# Tuning a nanobody against a PadR-family regulator

The target was a bacterial DNA-binding transcriptional regulator of the PadR family, possibly just one domain of it. The site combined a helical surface with neighbouring strands, and the binder was a 120-residue nanobody.

Target sequence: MENNDAVQSILSELRRGVIVIAVLSQLKEEQYGYSLLKRLADQGFEMDQGTLYPLLRRLESQGLLQSIWRIEDDAHPRRYYVISSAGTDALVRLMNEWNQIVGTVQKML

Starting nanobody: QVQLQESGGGLVQAGGSLRLSCAASGRTFIINLMAWFRQTPGKEREFVAAIDMDTGDQLYADSVKGRLTISRGNAKNTVSLQMNVLKPDDTAVYYCAAFREVGFPTKTYWGQGTQVTVSS

Backbone model:
Amino acid sequence: MENNDAVQSILSELRRGVIVIAVLSQLKEEQYGYSLLKRLADQGFEMDQGTLYPLLRRLESQGLLQSIWRIEDDAHPRRYYVISSAGTDALVRLMNEWNQIVGTVQKML
Amino acid sequence: QVQLQESGGGLVQAGGSLRLSCAASGRTFIINLMAWFRQTPGKEREFVAAIDMDTGDQLYADSVKGRLTISRGNAKNTVSLQMNVLKPDDTAVYYCAAFREVGFPTKTYWGQGTQVTVSS
């Protein structure tokens, strides 16, 4: 077993814990899935579609996002996502908890 | 792969009604949205209505709101288009379409089309 594979697995677990914050923060204005992937990657949060789309569906089912299908100029439907009011409240609470976790862990170092 | 089969087209008098159906077969679990489009000769396909296969949320073109209704059928992976108060302008070939949200490039599946003719 290579050390790099083990460390990458642990890093994935860490990223999974904060990815909701990243996704919600980028949905203050409507985004479709591919544009959201690009926005996240441009800011250093790379993920594949197989990770992002199940997360979007879960967050929507939890009431933290809303989505709507729109027909674009080329007659191709796209699903747009935007943060809900409950999602905005959740984001504030998540940011507060994140800041507290960072402070706590720094004291342990 | 997904295959789509339309039925229910035909000739109807203005003010009349028709019900179109579309059944999807094959790898249908990948379909997120099913829709109806229509096309008259010399024009591009025009969106008519769509339905989210998971939530049932509906979307309509402005030109058909209140007259046409899309719904999920009794059998899984089927959709219907109930067409009421038909006008001659509704005359077209109606195509069933299926879309998946995920994928690059995205994949659209089309049926063969069914003719709807509305006489005055």

Every structure and every effect on binding here was a computational call on a predicted interface, not a measurement. Each step made one change to the template, meaning the best design so far. Numbering runs sequentially along each chain rather than following an antibody scheme.

## 1. Asp52Leu

Asp52Leu, in CDR2, lowered predicted affinity. The aspartate had rested against the target's Trp69, hydrogen-bonded to it and formed a salt bridge with Arg79. The variant could not be placed reliably, so I can only infer that a greasy side chain suited this partly polar spot poorly.

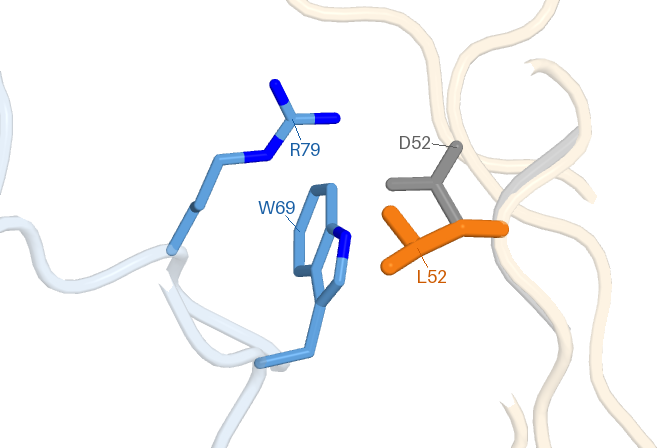
Asp52Leu overlaid on the earlier pose, with the old side chain gray, the new one orange and target residues Trp69 and Arg79 blue. The close-ups each come from a single predicted structure, whose polar contacts are dashed; a bond that most other predictions lack is treated as absent in the text.

## 2. Asn32His

In the calculations, Asn32His was predicted to weaken binding. This CDR1 asparagine had lain against the target's Trp69. A histidine ring may have been too bulky there, though no dependable pose emerged to check.

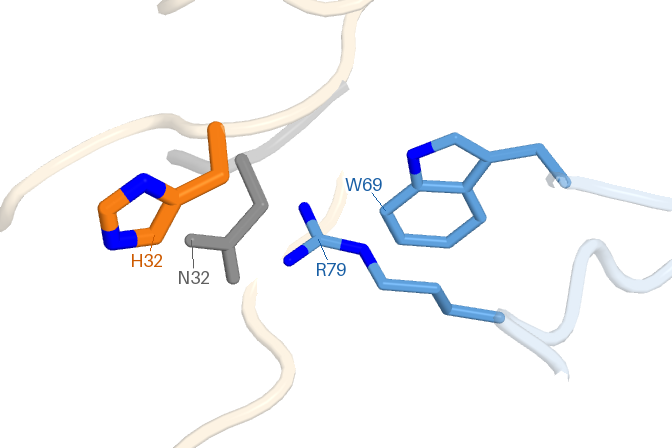
Asn32His overlaid on the earlier pose, with target Trp69 and Arg79.

## 3. Leu59Lys

Leu59Lys presumably made the binder inferior to the template. The CDR2 leucine had covered the target's Trp69 and Ile71, while the variant's placement was uncertain. A charge was probably unwelcome on that hydrophobic patch.

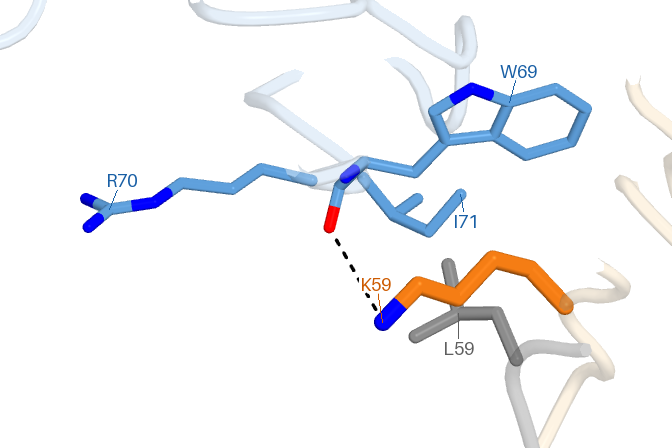
Leu59Lys beside target Trp69, Arg70 and Ile71.

## 4. Val102Leu

With Val102Leu, in CDR3, modelled affinity fell. Valine had nestled against the target's Gln49 and Tyr53. Leucine gave no trustworthy pose, perhaps because the loop accommodated its extra bulk badly.

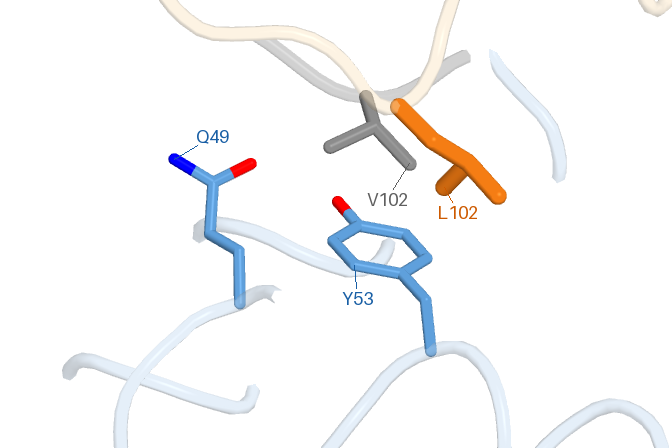
Val102Leu overlaid on the earlier pose, with target Gln49 and Tyr53.

## 5. Thr106Asn

Thr106Asn was predicted to leave binding about unchanged. Both polar side chains only grazed the target's His76 from CDR3. The binder's framework Phe37 gained contact with target Ala75, without evident benefit, and the template stayed.

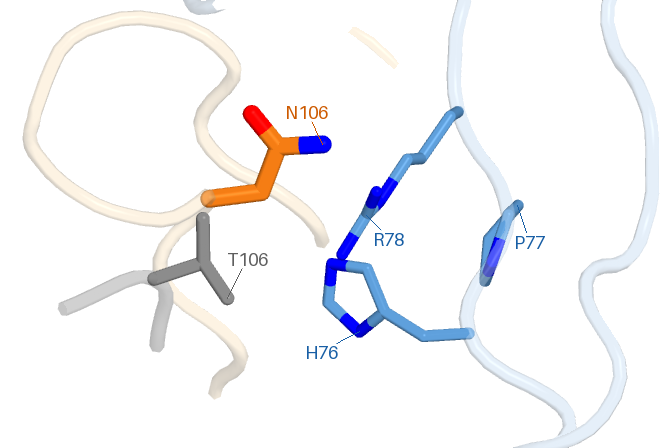
Thr106Asn near target His76, Pro77 and Arg78.

## 6. Thr106Val

Thr106Val made the binder superior to the template in the predictions, and it was kept. Replacing threonine's hydroxyl with a methyl turned a glancing contact with the target's His76 into packing against Trp69. That hydrophobic contact apparently outweighed losing the salt bridge between binder Asp52 and target Arg79.

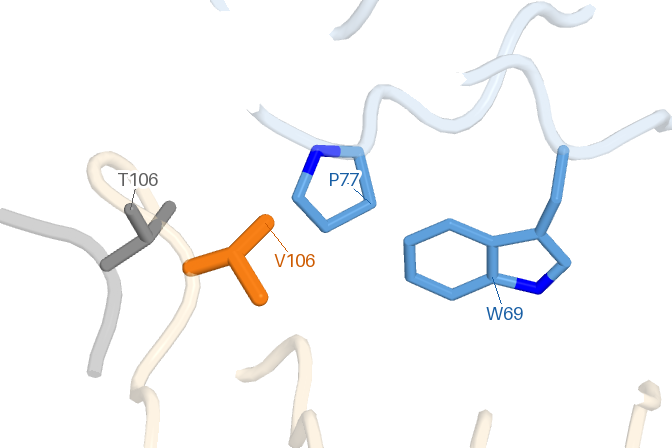
Thr106Val with target Trp69 and Pro77, the old binder overlaid on the new pose.

## 7. Val102Ile

Val102Ile reduced computed affinity. In this template, valine only brushed the target's Tyr53 and Arg57. Isoleucine brushed Tyr53 alone, and the binder's Leu33 lost contact with target Pro77. As with leucine, a larger residue may have disturbed how the binder sat.

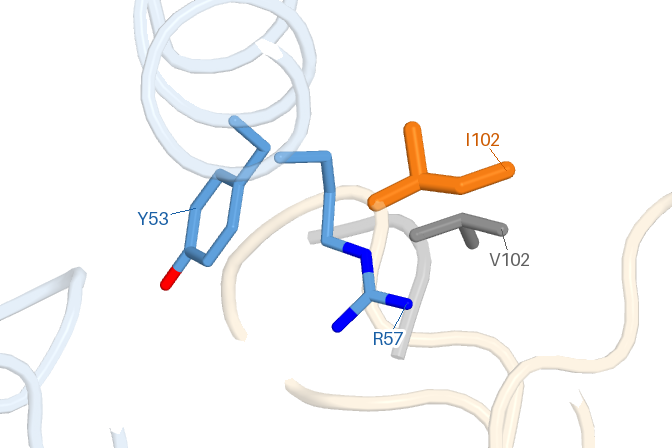
Val102Ile near target Tyr53 and Arg57.

## 8. Asp57Asn

Asp57Asn, in CDR2, was predicted to strengthen binding and joined the template. Neither residue touched the target consistently, but the binder's Glu101 gained a hydrogen bond to target Tyr53. Removing the negative charge may have helped indirectly, although the contacts did not show how.

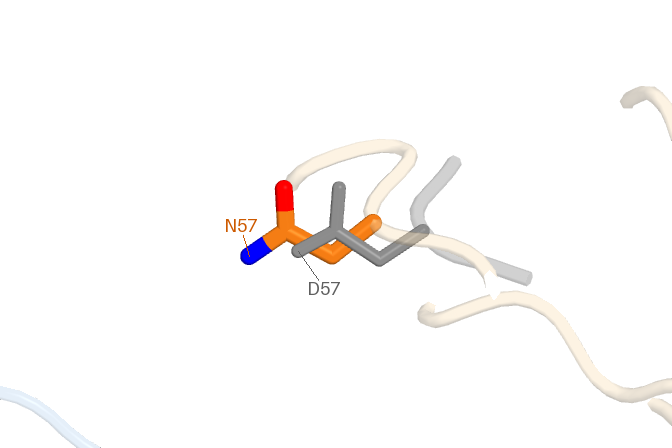
Asp57Asn, with no target residue close enough to draw.

## 9. Gly103Ser

Gly103Ser left a binder expected to trail the template. Both CDR3 residues merely skimmed the target's Gln49 and Tyr53. However, binder Glu101 switched its hydrogen bond from target Tyr53 to Tyr81, and binder Phe104 lost contact with Gly33 and Leu37. Glycine's backbone freedom probably helped the loop position those neighbours.

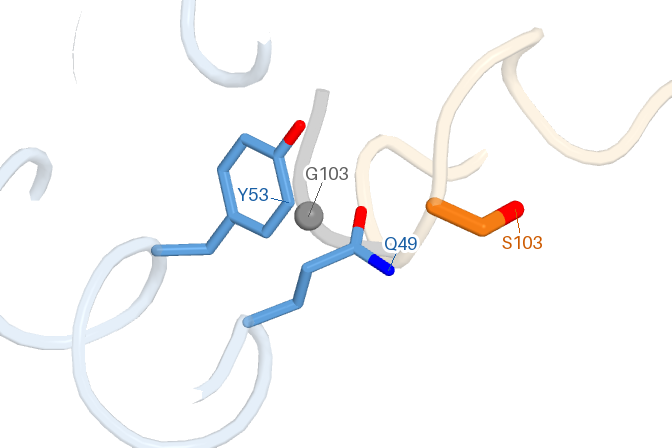
Gly103Ser with target Gln49 and Tyr53, the old binder overlaid on the new pose.

## 10. Phe104Leu

Phe104Leu cut predicted affinity sharply. The CDR3 phenylalanine had filled a helical pocket lined by the target's Gly33, Tyr34, Leu37, Gln49, Leu52, Tyr53 and Leu56. Leucine kept the backbone hydrogen bond to Gln49 but fitted against only Tyr34 and Gln49.

The binder also lost Glu101's hydrogen bond to Tyr53 and Val106's contact with Trp69. I took this to mean that the ring anchored the whole loop and leucine was too small to replace it.

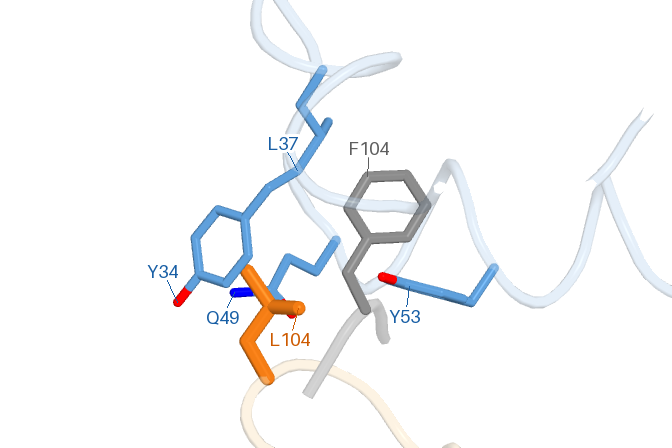
Phe104Leu with target Tyr34, Leu37, Gln49 and Tyr53, the old binder overlaid on the new pose.

## 11. Val106Leu

Val106Leu was computed to bind much like the template, so valine stayed. Leucine retained the target's Trp69 and also reached Pro77. Backbone hydrogen bonds appeared between binder Phe47 and target Asp74, and between binder Glu101 and target Arg57. Meanwhile, Glu101 lost its Tyr53 hydrogen bond and Trp69 contact, and binder Phe104 slipped off Gly33. Gains and losses seemingly cancelled.

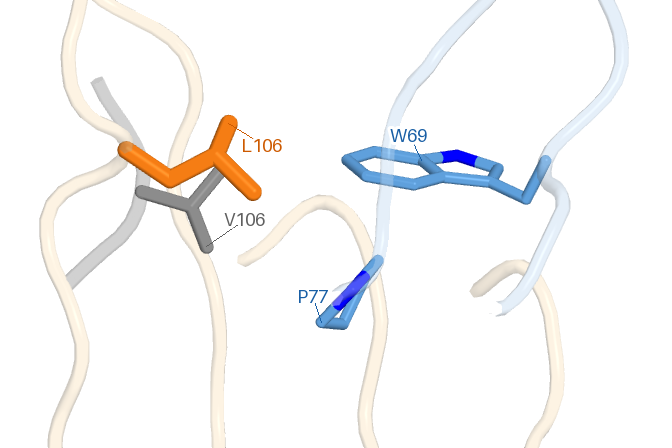
Val106Leu beside target Trp69 and Pro77.

## 12. Thr108Ile

Thr108Ile presumably made a weaker binder than the template. This CDR3 threonine had no lasting target contact, whereas isoleucine leaned on His76. However, binder Asn32 lost target Trp69, and binder Glu101 lost both packing and hydrogen bonding with Tyr53. The new contact seemed to come at the expense of more useful ones.

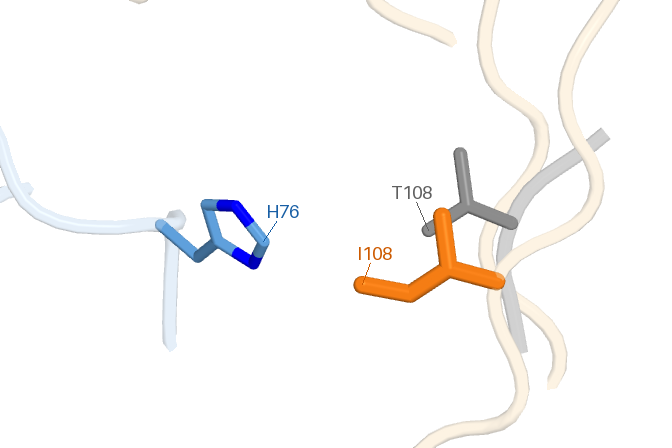
Thr108Ile beside target His76.

## 13. Glu101Asp

Glu101Asp, in CDR3, lowered modelled affinity. Glutamate had contacted the target's Tyr53 and Trp69, hydrogen-bonded to Tyr53 and formed a salt bridge with Arg79. The shorter aspartate kept all of this, adding a backbone hydrogen bond to Tyr53 and packing against Arg79. The contacts therefore did not explain the drop.

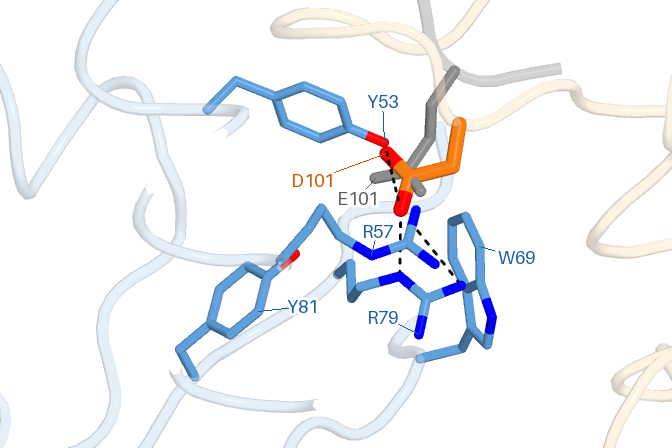
Glu101Asp among target Tyr53, Arg57, Trp69, Arg79 and Tyr81.

## 14. Asp52Phe

Asp52Phe was predicted to weaken binding greatly. Aspartate had still touched and hydrogen-bonded to the target's Trp69, but the variant gave no reliable pose. Together with the leucine result, this suggested that hydrophobic bulk did not belong here.

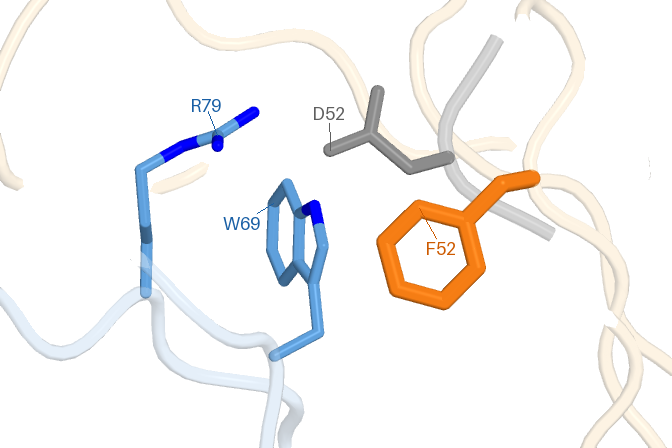
Asp52Phe near target Trp69 and Arg79.

## 15. Pro105Asp

Pro105Asp put the binder ahead of the template in predicted binding and was carried forward. The CDR3 proline had simply rested on the target's Tyr34. Aspartate preserved that contact and added a hydrogen bond, which proline's side chain cannot make. That was the likeliest source of the gain.

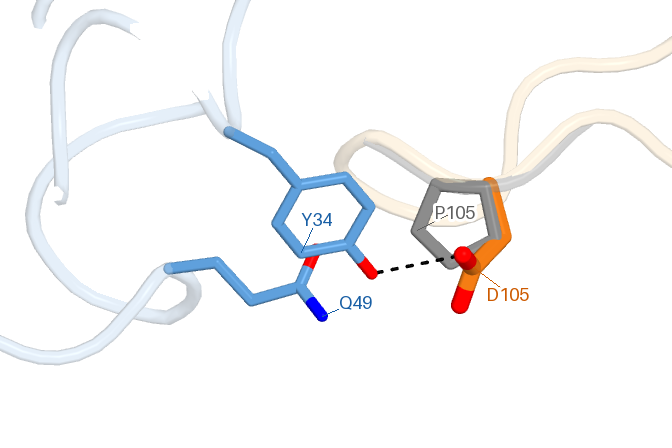
Pro105Asp near target Tyr34 and Gln49.

## 16. Asp52Asn

Asp52Asn kept computed affinity roughly level, and the template was retained. Asparagine stayed against the target's Trp69 but lost the hydrogen bond. Neither that bond nor the charge appeared essential, so small size and polarity probably mattered more.

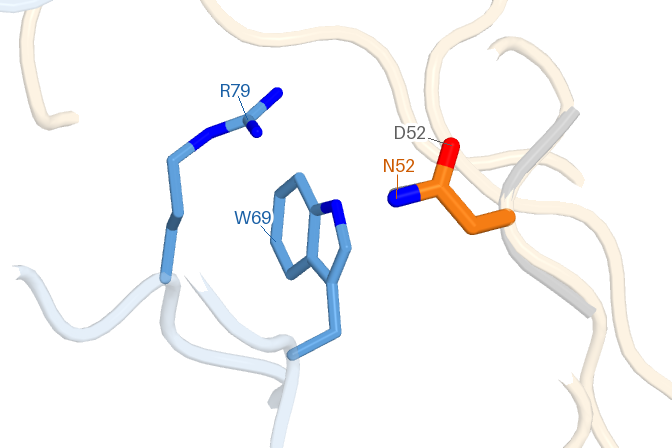
Asp52Asn near target Trp69 and Arg79.

## 17. Phe104Trp

Phe104Trp was predicted to weaken binding. Tryptophan touched the same pocket residues as phenylalanine but lost the backbone hydrogen bond to the target's Gln49. Binder Glu101 also came away from Tyr53. The larger ring probably fitted only by displacing the loop.

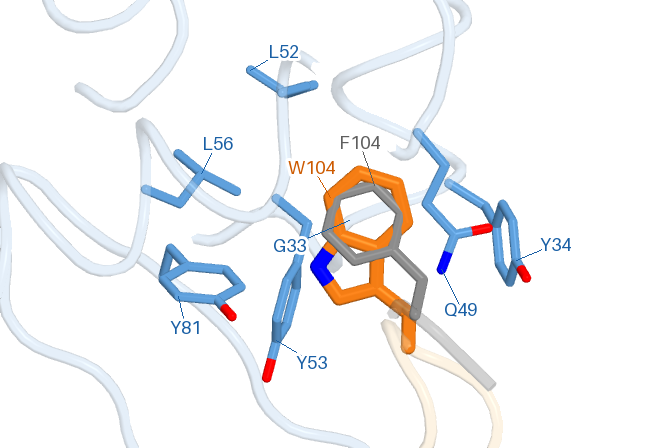
Phe104Trp among target Gly33, Tyr34, Gln49, Leu52, Tyr53, Leu56 and Tyr81.

## The final design

The best design carried Thr106Val, Asp57Asn and Pro105Asp. It was predicted to bind far better than the starting nanobody, with a confidently modelled interface.

Final nanobody: QVQLQESGGGLVQAGGSLRLSCAASGRTFIINLMAWFRQTPGKEREFVAAIDMDTGNQLYADSVKGRLTISRGNAKNTVSLQMNVLKPDDTAVYYCAAFREVGFDVKTYWGQGTQVTVSS

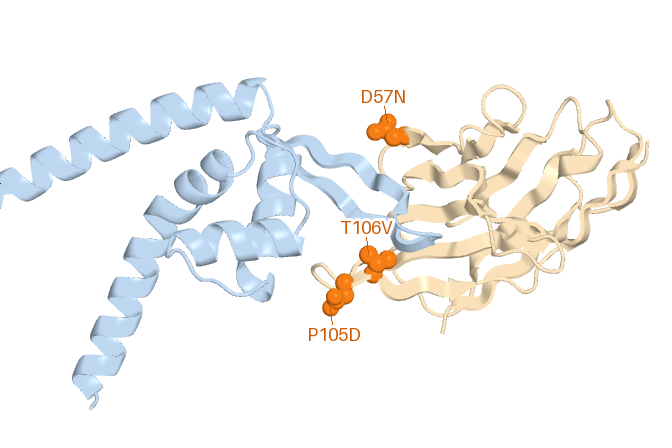
The final complex, with the target pale blue, the binder pale orange and the changed side chains as orange spheres.

## What this target wants from a binder

On the target's helices, the predictions favored phenylalanine at binder position 104, filling the pocket around Leu37, Leu52 and Leu56. Both a smaller and a larger replacement did worse. Around that anchor, they favored Asp105 hydrogen-bonding to target Tyr34, Glu101 linking target Tyr53 and Arg79, glycine at 103 and valine at 102.

On the strands, the target's Trp69 was the hub. The predictions favored surrounding it with valine or leucine at binder position 106, leucine at 59, asparagine at 32, and a small polar aspartate or asparagine at 52. The binder's Leu33 and Phe99 covered target Pro77, while Phe37 met Ala75 and Phe47 met Ile71, though none of these was varied. Away from direct contact, asparagine was preferred to aspartate at 57.

The predictions argued against hydrophobic bulk at 52, larger residues at 32, 102 and 103, lysine at 59, and shortening Glu101. They also discouraged gaining a new contact, as Ile108 did, while giving up the hold on the target's Tyr53 and Trp69.